Side-chain swaps in an antibody Fv directed against HPr

The site on the phosphoryl transfer protein HPr from Bacillaceae posed a problem of mixed chemistry. Its strands displayed nonpolar side chains among charged ones, and an acidic loop and helix lay alongside. A binder had to cover the nonpolar surface without stripping water from polar groups and leaving them unpaired. Every structure and every effect on binding described here came from computer prediction, and none was measured.

Target sequence: MKLTVQKPIFADAASQFVNTASKYNATILLKKDHWVVDSKSLLGVLALALQPGQEVDITFEGEGSDAFAQELVDAGLFAK

Starting Fv: VH: QVQLVQSGAEVKKPGASVKVSCKASGYIFILYFHHWVRQAPGQGLEWMGRIGSQEDLLKYAPRLQDRVTMTRDTSTSTVYMELSSLRSEDTAVYYCARGDLERPLAIAYWGQGTTVTVSS VL: DVVMTQSPLSLPVTLGQPASISCKSSQSLLDDEGDNKLNWFQQRPGQSPRRLIYEGSNRASGVPDRFSGSGSGTDFTLKISRVEAEDVGVYYCMQNKVAPYTFGQGTRLEIK

Computed backbone of the complex, before any changes:
Amino acid sequence: MKLTVQKPIFADAASQFVNTASKYNATILLKKDHWVVDSKSLLGVLALALQPGQEVDITFEGEGSDAFAQELVDAGLFAK
Amino acid sequence: QVQLVQSGAEVKKPGASVKVSCKASGYIFILYFHHWVRQAPGQGLEWMGRIGSQEDLLKYAPRLQDRVTMTRDTSTSTVYMELSSLRSEDTAVYYCARGDLERPLAIAYWGQGTTVTVSS
Amino acid sequence: DVVMTQSPLSLPVTLGQPASISCKSSQSLLDDEGDNKLNWFQQRPGQSPRRLIYEGSNRASGVPDRFSGSGSGTDFTLKISRVEAEDVGVYYCMQNKVAPYTFGQGTRLEIK
């Protein structure tokens, strides 16, 4: 699924993203351009240096959940 | 052109370990997932695991997780699979494979295979 | 683990005739984006596997258009519209929705 970054994803926002991803019992791939990281890895998420306006692709391995994307939108971190 | 060139055949005794290499060329190595799949003589295919751009994207088949180690060396564009405590049932052709950019977890290209024979 | 069941396991076919291979999964292979995480591979005698179909119905680059994939969810079919001598080999379906990724048992296609 594709989402647009709404805030710089570092510090509290990066922790909030990782904590949200960690609620799910699945591998969640976070892709920016061609770079793929684990959404549950704080170091991985920080390495993408996500800035407002950038597009990311999120992929579940296993049971997917639309709730994850909605939580990120509700938190103001991303938009659909 | 995409190439995956694997190390040569191995003959091992039970209890030993084997490490198979897979050298990649024709693409940007660090952007892709790589997989290992094996095929026992006259049998089907068994997925052993995958390794991604970072170590936390490593995943092993649960059936093998206690005996398999997958690593990579980005300076040589090479992936490795090591299987320890070998048994006769581990006799197989071992394939490395590469994923796809658009579908990172797919299997798109296969190496030529490495025959590992475990016999007394 | 997701169980992949192929039928038939042996498929003798006359040259120039169609062939059809069934693959059924023990759970749905549809992801949240509506893509089927189902793949087909061909393994010719003595060779490595080769990707034919990805995401249920998309032909991989360089695969002849006589190969087609169809189906969704749990039931999938690979069709060869007119079998040629070079099509001899074993065909595998594979799911990559849930690790461990799993293959069907294989279908051996032979010319009779």

Residues were numbered sequentially along each chain, not by an antibody convention. Each mutant was built on and ranked against the baseline, meaning the best design up to that point.

1. Light-chain K97->F improved predicted binding and gave a new baseline. The lysine, in CDR-L3, had formed a backbone-to-backbone hydrogen bond with HPr G62. Phenylalanine kept that bond and also lay against G62 and E63 of the same target loop. Glycine leaves the main chain exposed, so the loop probably offered a good resting place for a flat ring.

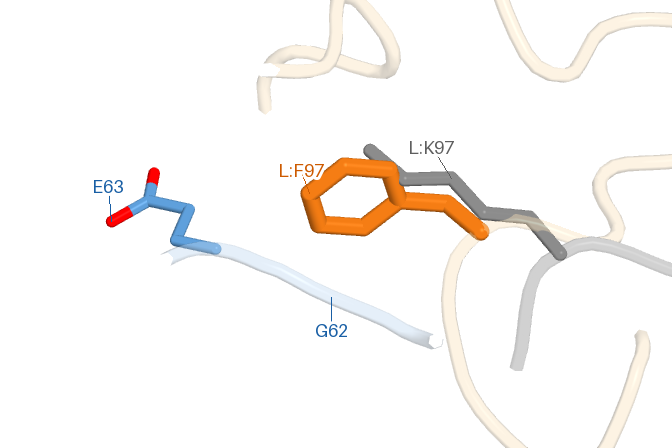
Light-chain K97->F beside HPr G62 and E63, with the old side chain in gray, the new one in orange and target residues in blue. Here and below, any dashes link polar atoms that lie close in one sampled model; some don't hold up in repeat predictions, and the text doesn't count them.

2. Heavy-chain P104->N ranked lower, and proline was retained. This CDR-H3 residue had only grazed HPr L29 and T59, and asparagine was just as marginal against HPr K31 and V36. Elsewhere, heavy-chain D56 gained a hydrogen bond to HPr S41. These contacts did not explain the loss, though proline may have helped shape the loop by restricting its backbone.

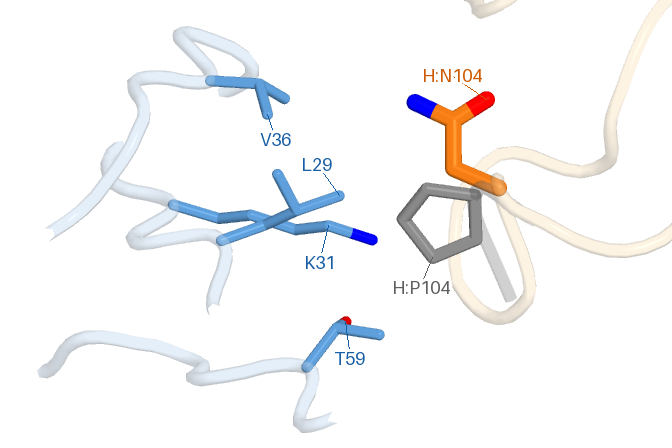
Heavy-chain P104->N with HPr L29, K31, V36 and T59.

3. With heavy-chain L105->E, predicted binding was greatly reduced, and the swap was dropped. The CDR-H3 leucine had rested on HPr L29, T59 and E61, whereas the mutant could not be placed reliably on the target. A carboxylate would plausibly be costly here, both buried against a nonpolar side chain and close to the negative charge of HPr E61.

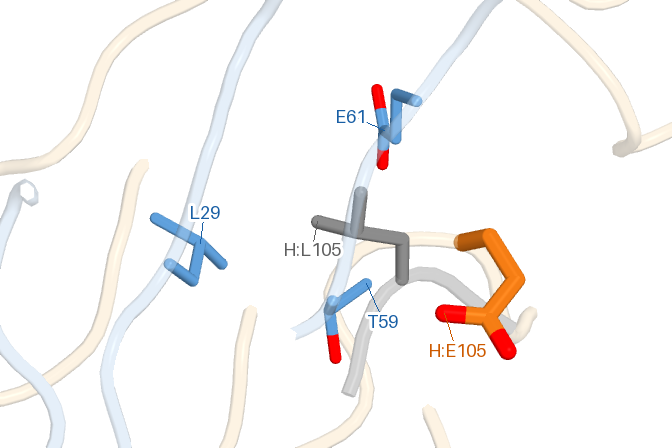
Heavy-chain L105->E with HPr L29, T59 and E61.

4. Heavy-chain L31->Q and L105->W together left predicted binding essentially unchanged, and neither was kept. In CDR-H1, glutamine only brushed HPr H34, against which leucine had packed. Tryptophan preserved the contacts with HPr L29, T59 and E61 and extended to T27 and F60, while heavy-chain P104 settled onto HPr L29 and T59. Position 105 evidently had room for a large ring, although a gain there and a loss at position 31 could have cancelled.

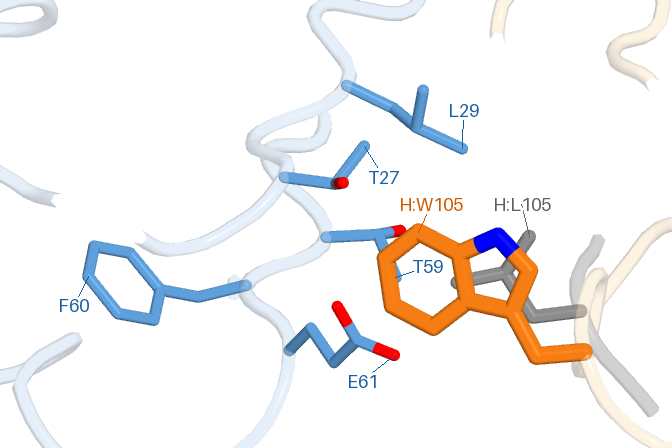
Heavy-chain L105->W with HPr T27, L29, T59, F60 and E61.

5. Light-chain E33->L ranked about level with the baseline and was not adopted. The CDR-L1 glutamate had both touched HPr M1 and hydrogen-bonded to its backbone; leucine kept only the packing. Other contacts shifted too, including a new salt bridge from heavy-chain K59 to HPr E61. The lost hydrogen bond may have been worth little, or these shifts may have made up for it.

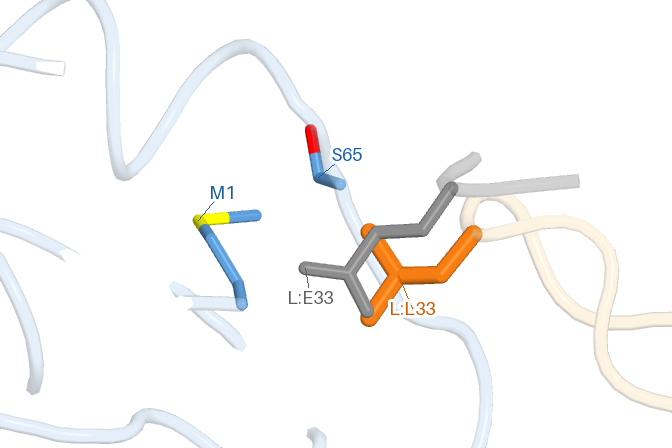
Light-chain E33->L with HPr M1 and S65.

6. Pairing heavy-chain L31->Y with light-chain D32->N made no appreciable difference to predicted binding, so the baseline stood. Tyrosine lay against HPr H34, as leucine had. The CDR-L1 aspartate had hydrogen-bonded to the backbone of HPr G64, S65 and D66, despite the nearby negative charge of D66. Asparagine bonded to S65 alone and still touched D66. Relief from repulsion may have been balanced by poorer hydrogen bonding at the start of this target helix.

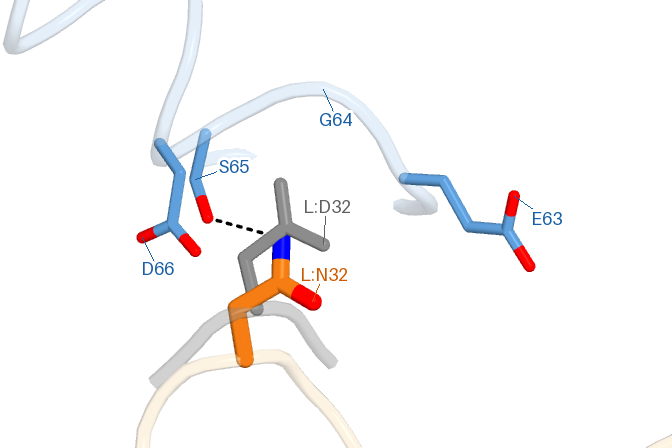
Light-chain D32->N with HPr E63, G64, S65 and D66.

7. Heavy-chain R50->Q reduced predicted binding and was set aside. The CDR-H2 arginine had made a salt bridge with HPr E61 and a hydrogen bond to HPr T27. No dependable model of the mutant complex emerged. Glutamine is shorter and neutral, so loss of the charge pair was a likely cause.

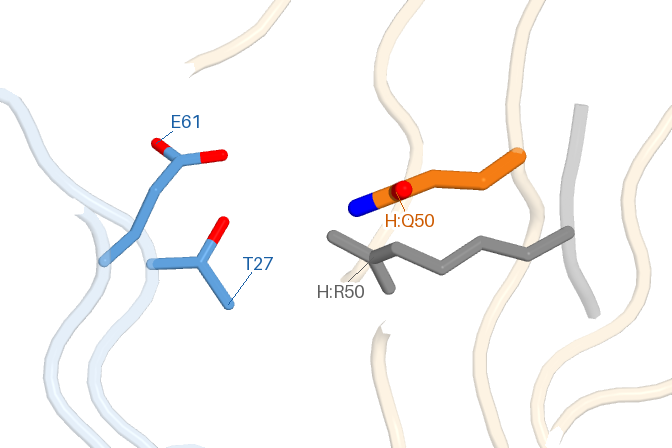
Heavy-chain R50->Q with HPr T27 and E61.

8. The light-chain F97->L mutant ranked lower, leaving phenylalanine in place. Leucine lost both the backbone hydrogen bond to HPr G62 and the packing against G62 and E63, and made only a glancing contact with HPr E61. Hydrophobicity alone thus seemed insufficient, perhaps because a branched side chain fitted this loop less well than a planar one.

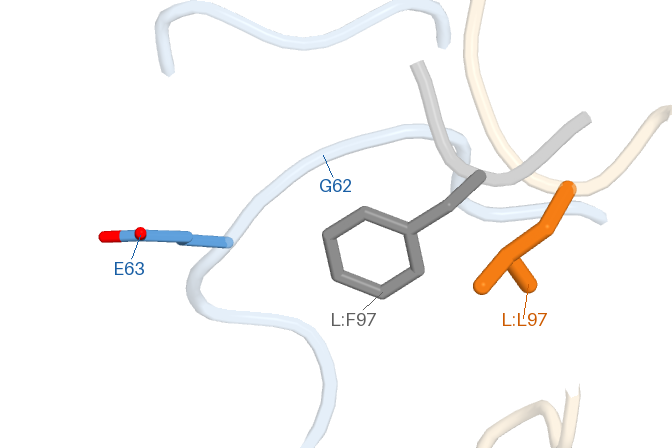
Light-chain F97->L with HPr G62 and E63.

9. Heavy-chain D56->Q and L57->Y, both in CDR-H2, sharply reduced predicted binding and were discarded. In the baseline, the aspartate had made slight contact with HPr S41 and the leucine had leaned on HPr D38. The mutant's position on the target was uncertain. The bulkier tyrosine might have crowded the target strand, but the effects of the two swaps could not be separated.

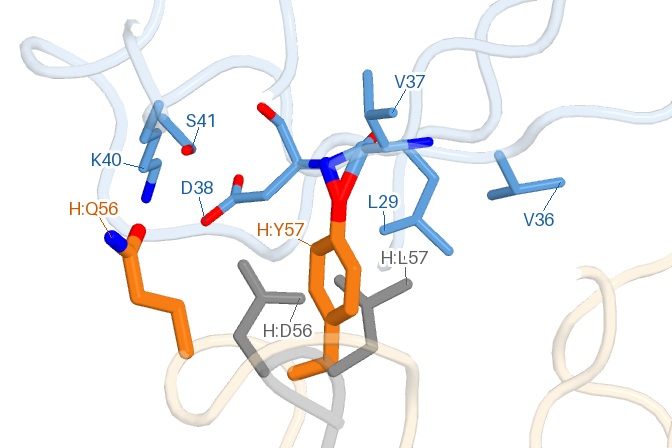
Heavy-chain D56->Q and L57->Y with HPr L29, V36, V37, D38, K40 and S41.

10. Heavy-chain L31->F ranked higher and was carried forward. Leucine had packed against HPr H34 in the baseline, whereas phenylalanine engaged both H34 and W35. An aromatic ring probably suited this pair of target rings. Tyrosine in mutant 6 had not picked up W35, however, so either its hydroxyl or the accompanying light-chain swap may have prevented a similar gain.

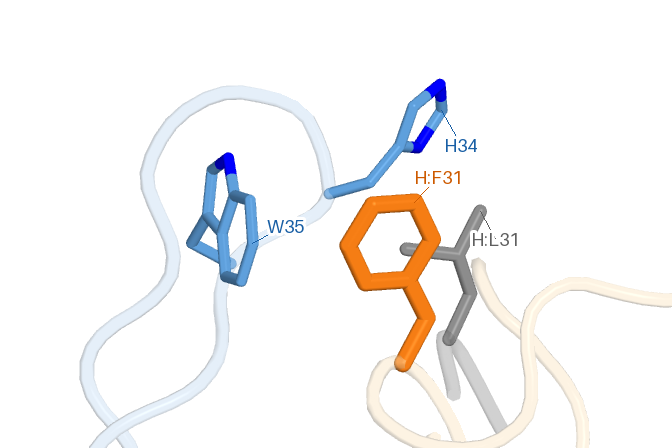
Heavy-chain L31->F with HPr H34 and W35.

11. After heavy-chain F33->V, the design ranked far lower, and phenylalanine was retained. The CDR-H1 ring had covered HPr L29, while valine made no lasting contact with the target. HPr E61 also lost its salt bridge with heavy-chain R50 and its packing with heavy-chain L105. New hydrogen bonds, from heavy-chain D56 to HPr S41 and from the light-chain A99 backbone to HPr E61, did not compensate. The ring appeared to support neighbouring contacts as well as its own.

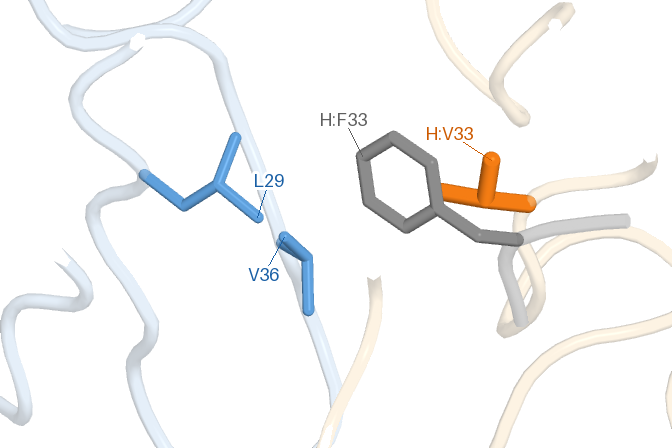
Heavy-chain F33->V with HPr L29 and V36.

12. Heavy-chain L57->K with light-chain E33->L greatly reduced predicted binding, and the pair was rejected. The original residues had contacted HPr D38 and M1, respectively, but the mutant gave no trustworthy bound structure. Because E33->L alone had been neutral on an earlier baseline, the lysine was the more likely cause. Position 57 seemed to need a nonpolar side chain, even beside an acidic target residue.

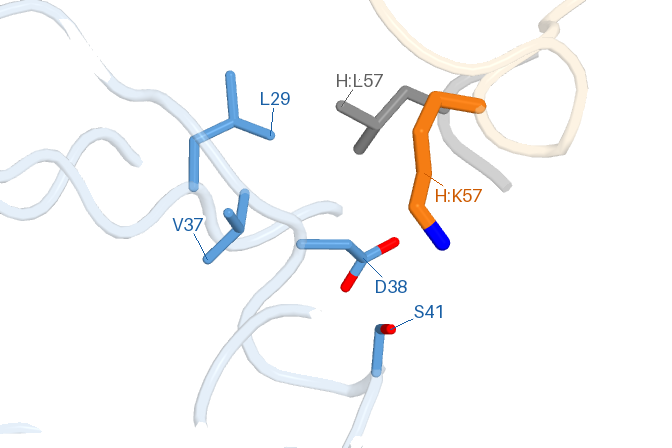
Heavy-chain L57->K with HPr L29, V37, D38 and S41.

13. Combining heavy-chain Q54->E with light-chain V98->I left the ranking much as it was, and neither swap was kept. In CDR-H2, glutamine had skimmed HPr V36 and V37, and glutamate skimmed only V36. In CDR-L3, the larger isoleucine turned a faint contact with HPr E61 into packing. Hydrogen bonds also appeared from heavy-chain D56 to HPr S41 and from the light-chain A99 backbone to HPr E61, but the added contacts brought no net benefit.

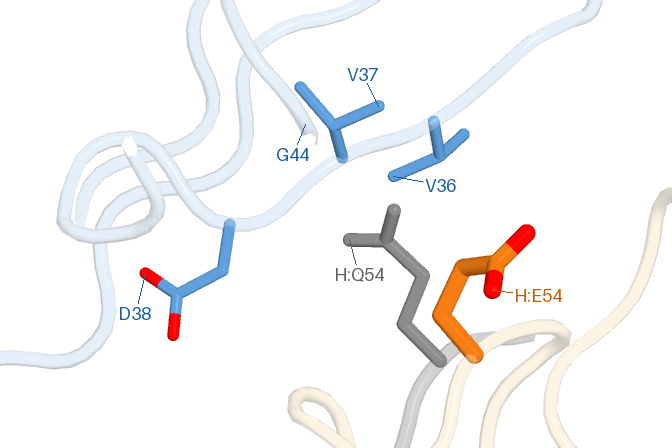
Heavy-chain Q54->E with HPr V36, V37, D38 and G44.

14. Heavy-chain L57->K with light-chain E33->I ranked far lower and was not retained. Isoleucine packed against HPr M1 without the backbone hydrogen bond, much as leucine had in mutant 5. Lysine gave up the packing against HPr D38, scarcely reaching that residue and forming no salt bridge. Together with mutant 12, this suggested that the damage lay at position 57, and that placing opposite charges near each other did not ensure pairing.

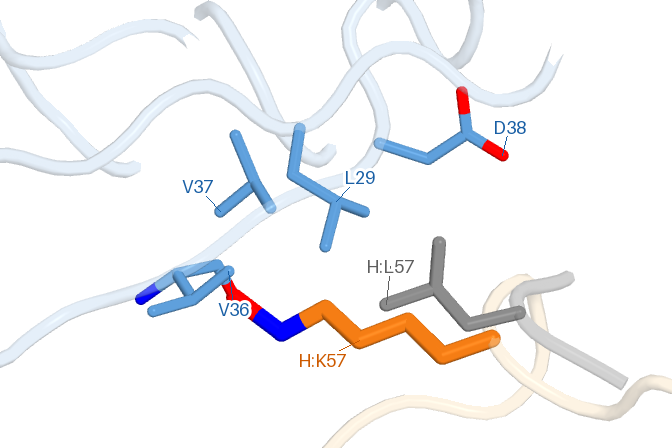
Heavy-chain L57->K with HPr L29, V36, V37 and D38.

15. For heavy-chain L105->W plus light-chain D32->R, predicted binding was about unchanged, and the baseline stayed. Tryptophan kept HPr L29 and E61, exchanging T59 for T27 and F60. Arginine replaced the repulsion from HPr D66 with a salt bridge, packed against HPr E63 and G64, and made a main-chain hydrogen bond with E63. However, the aspartate's bonds to the target backbone disappeared, as did the bond from heavy-chain R50 to HPr T27. Gains and losses plausibly offset each other.

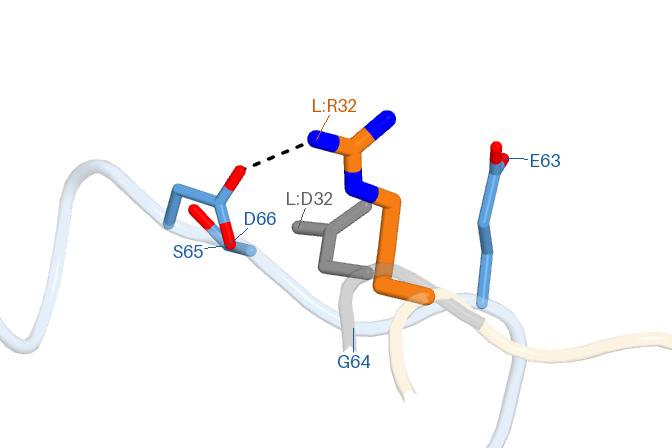
Light-chain D32->R with HPr E63, G64, S65 and D66.

16. Light-chain F97->S reduced predicted binding and was dropped. Serine came only within marginal reach of HPr E61 and G62, losing the backbone hydrogen bond to G62 and the packing against G62 and E63. Lysine and phenylalanine had both supported that bond, whereas leucine and serine did not, which suggested that the side chain influenced how the two backbones met.

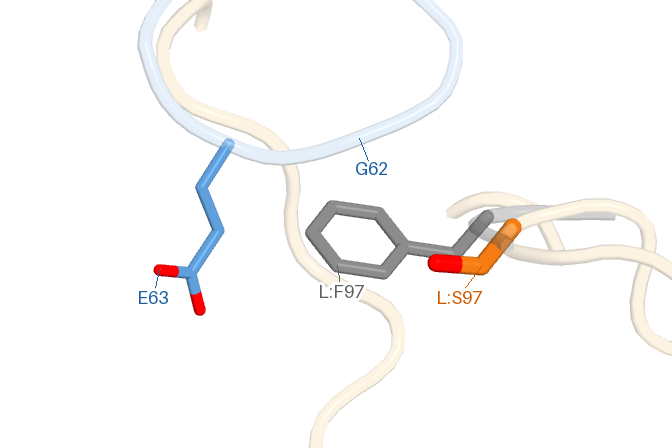
Light-chain F97->S with HPr G62 and E63.

17. Heavy-chain D56->S and L101->Q together improved predicted binding, and both entered the baseline. The aspartate had sat near the like charge of HPr D38, to which serine instead formed a hydrogen bond. In CDR-H3, glutamine preserved leucine's backbone bond to HPr K31 and added packing and a hydrogen bond with HPr H34. Heavy-chain Q54 also gained a bond to HPr S41. Both swaps looked chemically favourable, but neither was tested alone, so the credit could not be assigned.

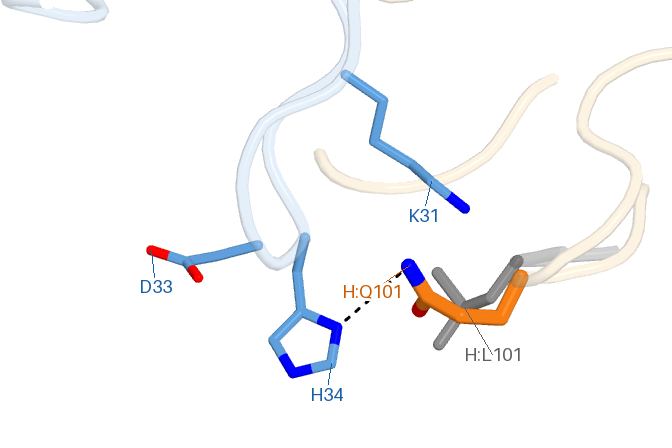
Heavy-chain L101->Q with HPr K31, D33 and H34.

18. Heavy-chain K59->Y left predicted binding practically unchanged and was not taken up. The CDR-H2 lysine had hardly reached HPr T27, and tyrosine had no persistent target contact. The position appeared to lie at the edge of the interface, where neither side chain contributed much.

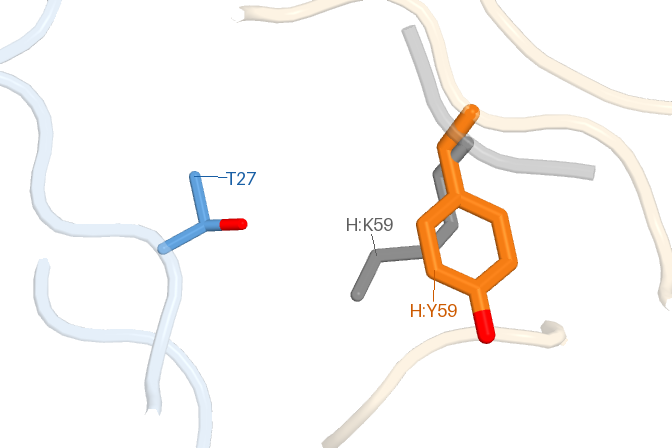
Heavy-chain K59->Y with HPr T27.

The best design overall was mutant 17, which ranked far higher than the starting Fv and had a confidently predicted interface. It carried light-chain K97->F and heavy-chain L31->F, D56->S and L101->Q.

Final Fv: VH: QVQLVQSGAEVKKPGASVKVSCKASGYIFIFYFHHWVRQAPGQGLEWMGRIGSQESLLKYAPRLQDRVTMTRDTSTSTVYMELSSLRSEDTAVYYCARGDQERPLAIAYWGQGTTVTVSS VL: DVVMTQSPLSLPVTLGQPASISCKSSQSLLDDEGDNKLNWFQQRPGQSPRRLIYEGSNRASGVPDRFSGSGSGTDFTLKISRVEAEDVGVYYCMQNFVAPYTFGQGTRLEIK

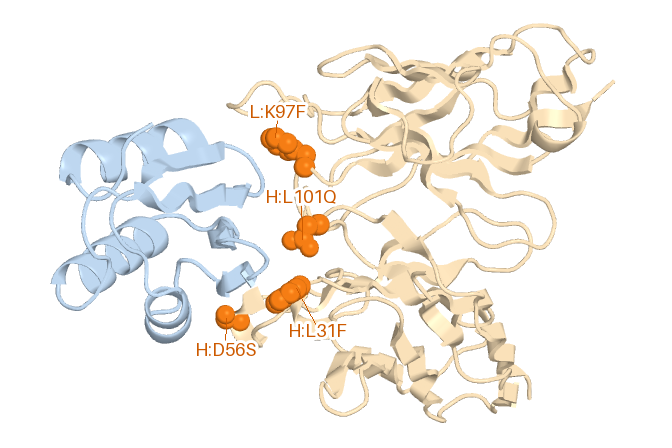
The whole final complex, with HPr in pale blue, the Fv in pale orange and the side chains that differ from the start as orange spheres.

Overall, the predictions favoured nonpolar cover over HPr L29, supplied by heavy-chain F33, L57, P104 and L105. Position 33 preferred a ring to valine, position 104 preferred proline to asparagine, and position 105 accepted leucine or, in paired swaps, tryptophan. Beside this patch, HPr E61 was partnered by the positive charge of heavy-chain R50 and a hydrogen bond from light-chain Y101, which was never varied. Phenylalanine was favoured both at heavy-chain 31, against HPr H34 and W35, and at light-chain 97, against HPr G62 and E63. Neutral hydrogen-bonding side chains at heavy-chain 56 and 101, facing HPr D38 and H34, were favoured as a pair.

The predictions disfavoured charge within the nonpolar cover, whether glutamate at heavy-chain 105 or, by inference, lysine at heavy-chain 57; every mutant that replaced the latter leucine ranked far lower, though each carried a second swap. They also argued against neutralising heavy-chain R50 and against leucine or serine at light-chain 97. Light-chain 32, 33 and 98 and heavy-chain 54 and 59 appeared more permissive, but no mutant altered at those positions improved predicted binding.